# Side-chain swaps in a minibinder against adenosylcobinamide kinase

The target was adenosylcobinamide kinase from Clostridia.

Target sequence: MSIFISGGCKNGKSTLAERIASASAGPRYYVATMIPHDGEDEARIRRHRLARRELGFTTIECGRSILDALQSADTAGAFLIDSVTALLANEMFTEGGAFVPNAADMVARDLLAFIAKAPDTVLVSDDIFQDAGLYDEWTERYRAGLGMIGCSLAKACDRVIEVVAGQAIIYKGDVPWNC

Starting binder sequence: REPLAERELRYRFGDEITSVTIKVYLLKDNGDISEYRVELINNNTGKVYTYVYKGPDAGFVFARAIVKVFLKFFSD

Every structure and outcome described here was predicted by computer, and none was measured.

## Step 1: V67I

The swap V67I, in the binder's helix, ranked about level with the starting design, which remained the baseline. Val67 had rested against the target's Ala89 and Tyr142. The slightly larger isoleucine kept Tyr142 but exchanged Ala89 for Phe93, while the binder's neighbouring Ile66 lost touch with target Thr139. The extra carbon apparently redistributed the hydrophobic packing without improving it.

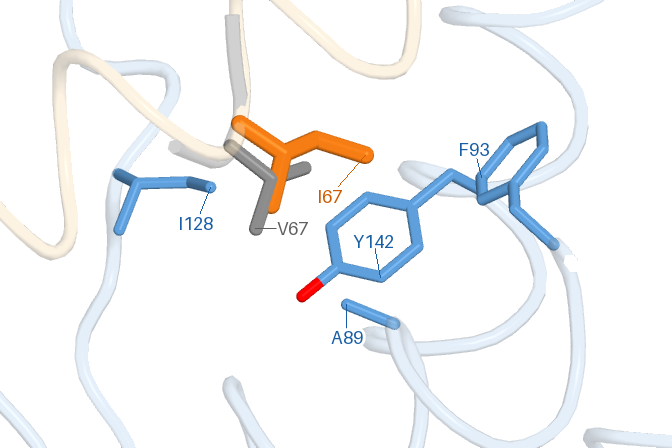
V67I, with the old side chain in gray, the new one in orange, and target residues Ala89, Phe93, Ile128 and Tyr142 in blue. Only one of the repeated predictions is pictured each time, with dashes for its possible hydrogen bonds; some don't hold up in repeat predictions, and the text doesn't count them.

## Step 2: D57W

D57W, in the loop preceding the binder's helix, ranked far lower than the baseline and was discarded. Asp57 had formed a hydrogen bond with the target's Trp138. The tryptophan variant could not be placed reliably on the target, so its contacts were unknown. Loss of the hydrogen-bond acceptor, the bulk of the new ring, or a disturbed loop could each have been responsible.

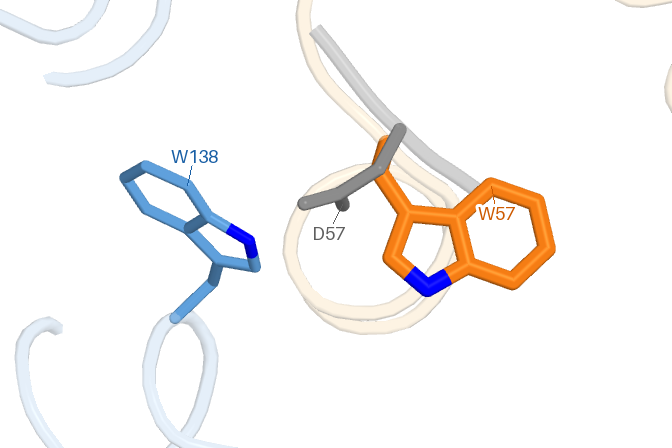
D57W beside target Trp138, with the variant laid onto the earlier design's pose.

## Step 3: Y49L

With Y49L, in the binder's fourth strand, the design ranked far lower, and tyrosine stayed. Tyr49 had lain against the target's Glu40 and formed a hydrogen bond with it. Leucine has neither a flat ring nor a hydroxyl to offer a carboxylate. That mismatch was a plausible cause, although the prediction gave no trustworthy arrangement of the complex in which to check it.

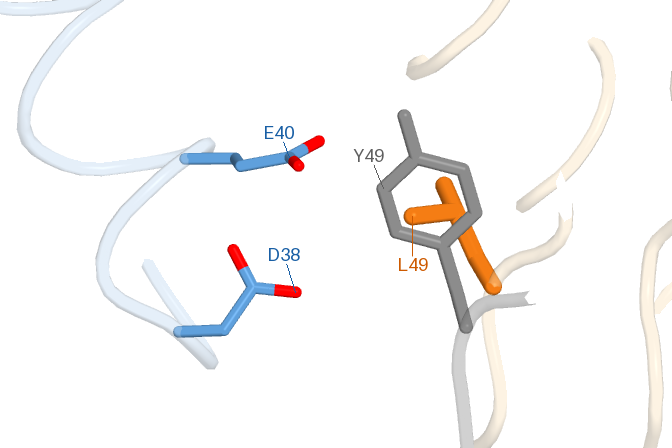
Y49L, shown with Asp38 and Glu40 of the target.

## Step 4: R64T

The helix swap R64T ranked lower and was not kept. Arg64 had leaned on the target's Phe93 and formed a salt bridge with Glu95, whereas threonine only grazed Phe93. Arginine combines a long packing surface with a charged tip, and the short, neutral replacement probably suffered for lacking them. Threonine is also generally less at home in a helix.

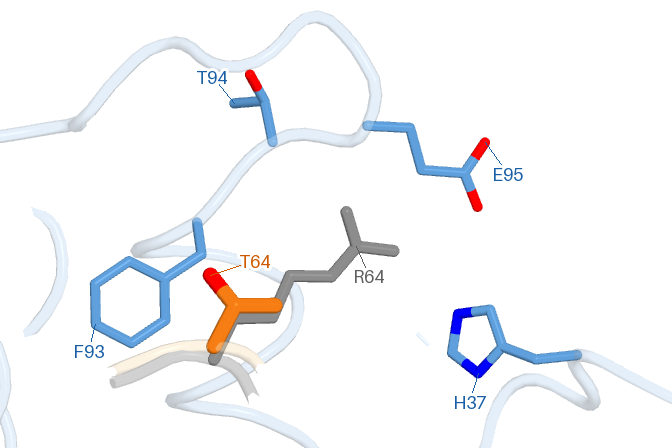
R64T near target residues His37, Phe93, Thr94 and Glu95.

## Step 5: F73Y

F73Y, near the end of the binder's helix, left the ranking essentially unchanged, and the baseline stood. Both residues made a backbone hydrogen bond to the target's Lys10, an interaction that had no use for the added hydroxyl.

Elsewhere, binder Asp76 gained a hydrogen bond to the backbone of target Gly12 and a salt bridge with Lys13. Binder Tyr11 lost its hydrogen bond to target Cys9 and its contact with Gln130, and binder Val67 parted from target Ala89. These shifts may have offset one another.

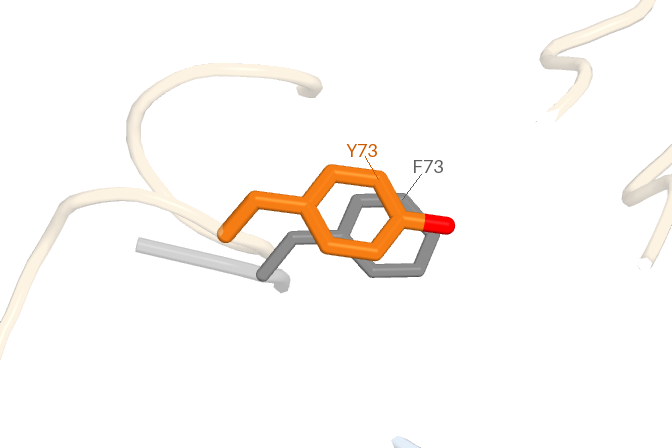
F73Y, with no target residue close enough to be drawn.

## Step 6: K72R

The design carrying K72R, also in the helix, ranked lower, so lysine was retained. Lys72 had formed salt bridges with the target's acidic cluster of Asp38, Glu40 and Asp41, and arginine preserved them.

The losses lay elsewhere: binder Tyr11 left target Gln130, binder Tyr51 left target His37, and the backbone of binder Leu71 lost its hydrogen bond to target Arg44. Accommodating the broader guanidinium group may have unsettled the surrounding fit, even though the charge was the same.

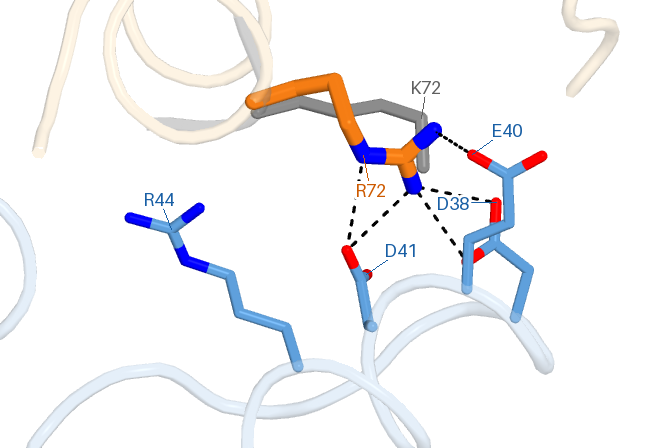
K72R among the target's Asp38, Glu40, Asp41 and Arg44.

## Step 7: F70A

F70A ranked far lower than the baseline and was dropped. From the binder's helix, Phe70 had reached the target's Cys9, Asp126 and Ile128, of which alanine touched only Ile128. Binder Tyr11 also lost both its packing and its hydrogen bond with target Cys9. Removing the ring probably left a gap, for which a new contact between binder Ile66 and target Phe129 could not compensate.

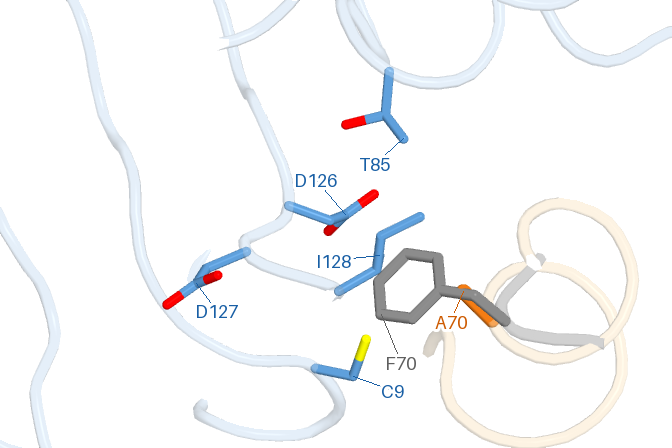
F70A, with target residues Cys9, Thr85, Asp126, Asp127 and Ile128.

## Step 8: F70H

At the same position, F70H ranked higher and became the new baseline. Like alanine, histidine kept only target Ile128 among the phenylalanine's partners. Binder Tyr53 gained packing and a hydrogen bond with target His37, while binder Tyr11 lost contact with target Gln130.

The direct contacts therefore did not explain why histidine and alanine fared so differently. Possibly the imidazole ring still filled much of the space while suiting the polar surroundings of target Asp126 better than a phenyl ring. The new Tyr53 interaction may also have helped.

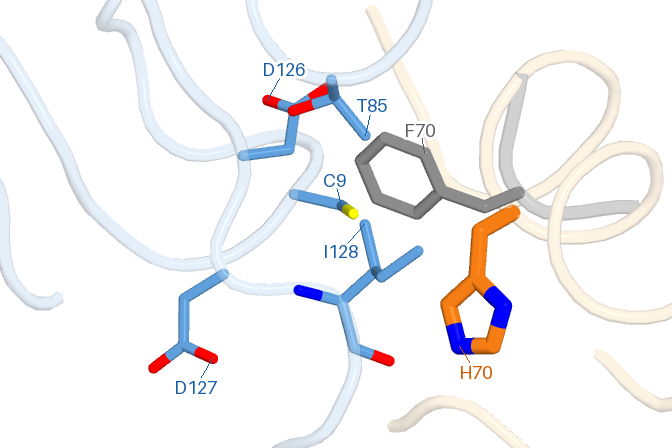
F70H, with Cys9, Thr85, Asp126, Asp127 and Ile128 of the target.

## Step 9: F60W

F60W, early in the helix, ranked about the same as the His70 baseline and was not adopted. Phe60 had nestled among the target's Phe93, Gly97, Ala98, Phe99 and Trp138. Tryptophan retained Phe93, Gly97 and Trp138 but gave up the others. Binder Pro56 also lost contact with target Trp138, while binder His70 picked up target Phe129. The pocket seemed to tolerate a larger aromatic group without rewarding it.

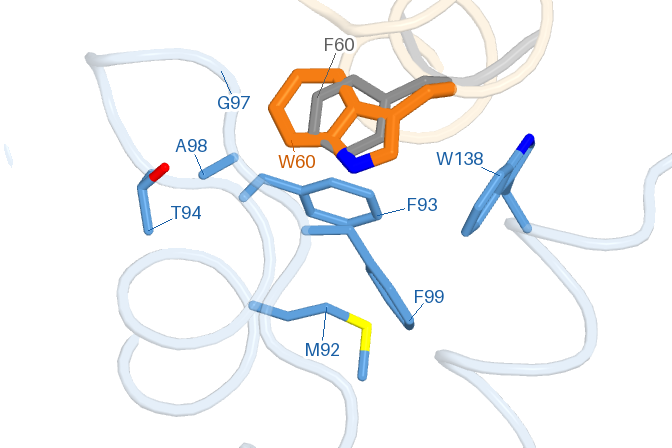
F60W amid target residues Met92, Phe93, Thr94, Gly97, Ala98, Phe99 and Trp138.

## Step 10: A63I

The ranking barely moved with the helix swap A63I, and alanine stayed. Ala63 had touched the target's Phe93, Trp138 and Thr139, and isoleucine extended this to Phe129 and Tyr142. Binder Leu71 also reached target Met34. However, binder Arg7 lost a hydrogen bond to the backbone of target Leu134, and binder Tyr53 lost its interactions with target His37. The broader hydrophobic contact brought no net gain.

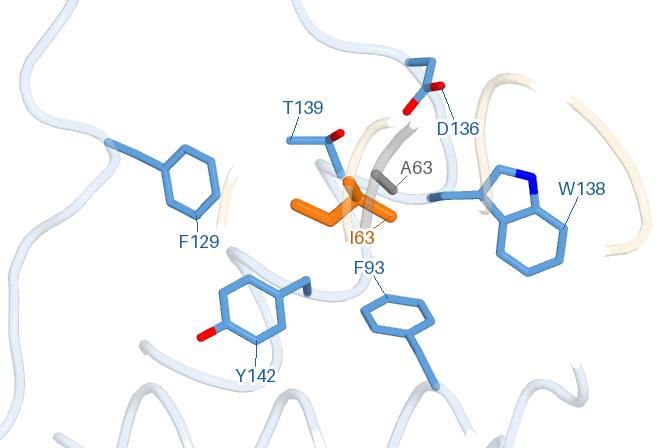
A63I, surrounded by the target's Phe93, Phe129, Asp136, Trp138, Thr139 and Tyr142.

## Step 11: K68Y

K68Y, midway along the helix, ranked higher and joined F70H in the baseline. Lys68 had made a salt bridge with the target's Asp41, along with packing and a hydrogen bond to His37. Tyrosine lay against Met34, His37 and Asp41, and formed a hydrogen bond with Asp41.

The swap thus gave up the charge pair and the hydrogen bond to His37. Tyrosine probably suited this mixed surface because its ring could cover the methionine and histidine while its hydroxyl still provided a partner for the aspartate.

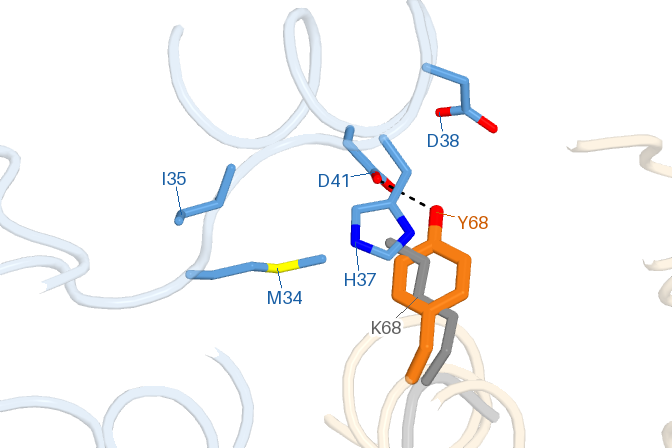
K68Y beside target residues Met34, Ile35, His37, Asp38 and Asp41.

## Step 12: V67I

Made on the K68Y/F70H baseline, V67I ranked neither appreciably higher nor lower and was left out. Here Val67 touched the target's Ala89, Ile128 and Tyr142, and isoleucine kept them all while adding Phe93. Together with step 1, this suggested that valine already supplied the packing that this hydrophobic patch could use.

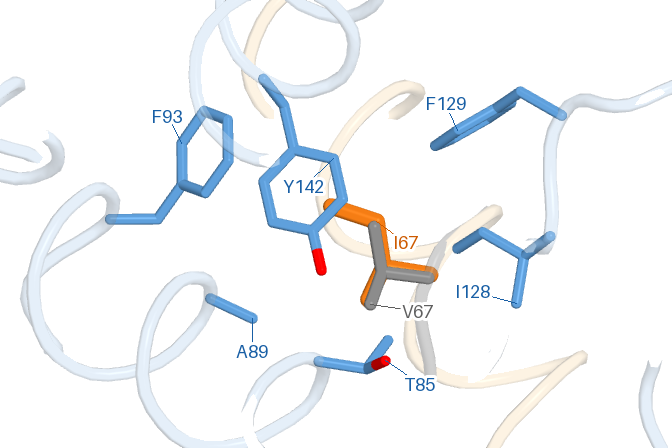
V67I, with the target's Thr85, Ala89, Phe93, Ile128, Phe129 and Tyr142.

## Step 13: F13S

In the binder's first strand, F13S ranked on a par with the baseline, which was retained. Phe13 had rested on the target's Lys10, and serine scarcely reached it. Since losing the whole ring made so little difference, this contact with a flexible lysine side chain probably contributed little.

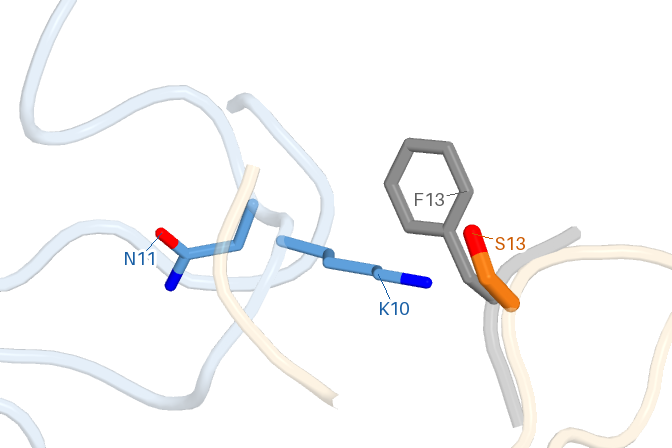
F13S next to target Lys10 and Asn11.

## Step 14: Y11L

Y11L, on the same strand, produced no clear change in rank and was not carried forward. Tyr11 had packed against the target's Cys9 and Lys10 and made a hydrogen bond to the Cys9 backbone. Leucine preserved the packing without the bond. Nonpolar contact appeared sufficient here, in contrast to binder position 49, where the same substitution had been very costly.

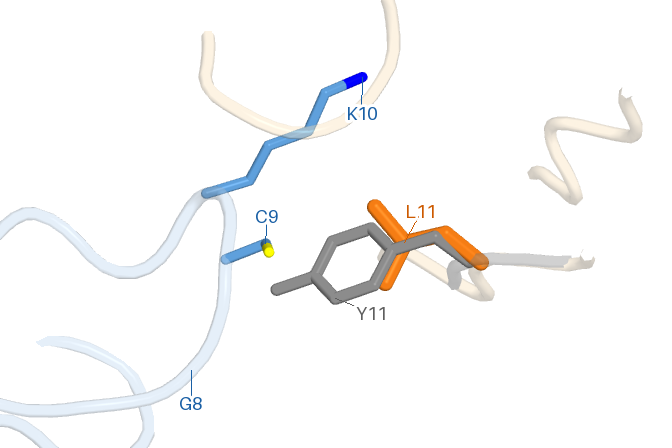
Y11L alongside target residues Gly8, Cys9 and Lys10.

## Step 15: A63I

On the K68Y/F70H background, A63I ranked about level, leaving the baseline unchanged. Isoleucine again added the target's Phe129 and Tyr142 to alanine's partners, and binder Leu71 again reached target Met34. This time binder Val67 lost target Ile128, and Leu71 lost target Thr85. In both backgrounds the added bulk came with losses elsewhere, which suggested that it shifted the fit more than it tightened it.

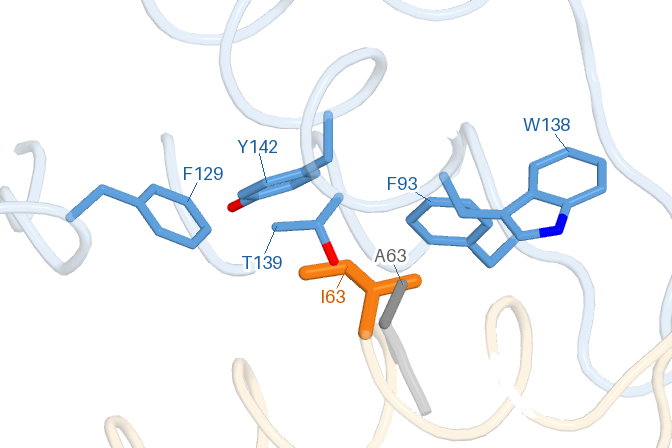
A63I, shown with target residues Phe93, Phe129, Trp138, Thr139 and Tyr142.

## The resulting design: K68Y/F70H

The best design overall carried K68Y/F70H and ranked far higher than the start, with a confidently predicted interface.

Final binder sequence: REPLAERELRYRFGDEITSVTIKVYLLKDNGDISEYRVELINNNTGKVYTYVYKGPDAGFVFARAIVYVHLKFFSD

In this model, binder His70 touched the target's Cys9 and Ile128 and formed a hydrogen bond with the Ile128 backbone, which a phenyl ring could not have supplied. Binder Arg64 still lay against target Phe93, although its salt bridge with Glu95 was absent.

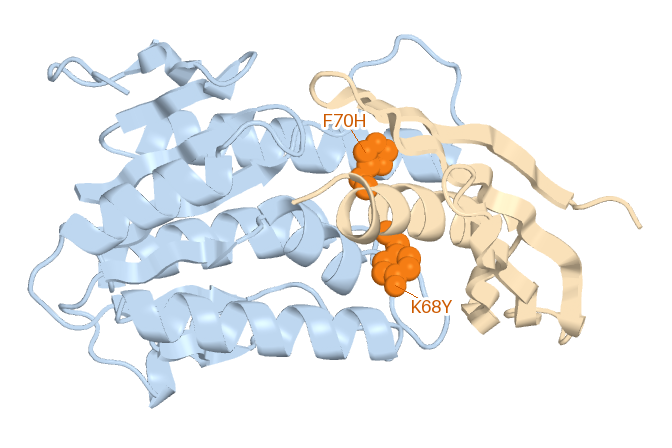
The whole final complex, with the target in pale blue, the binder in pale orange, and the side chains changed by K68Y/F70H as orange spheres.

## What this target wants from a binder

The predictions favored polar rings at the centre of the binder's helix: tyrosine at 68, facing the target's Met34, His37 and Asp41, and histidine at 70, against its Ile128. Around them, the preferred binder residues were Asp57 beside target Trp138, Tyr49 beside target Glu40, a long Arg64 over target Phe93, and Lys72 at the target's acidic cluster.

The hydrophobic surface around the target's Phe93, Trp138 and Tyr142 was adequately served by binder Phe60, Ala63 and Val67, and the larger side chains tried there added no predicted binding strength. Binder positions 11, 13 and 73 each tolerated the swap tested.

The changes to avoid, on these predictions, were above all a bulky tryptophan at 57, a nonpolar leucine at 49 and truncation to alanine at 70, followed by threonine at 64 and arginine at 72. Overall, the models favored side chains that combined packing with a well-placed polar group over those that simply added bulk.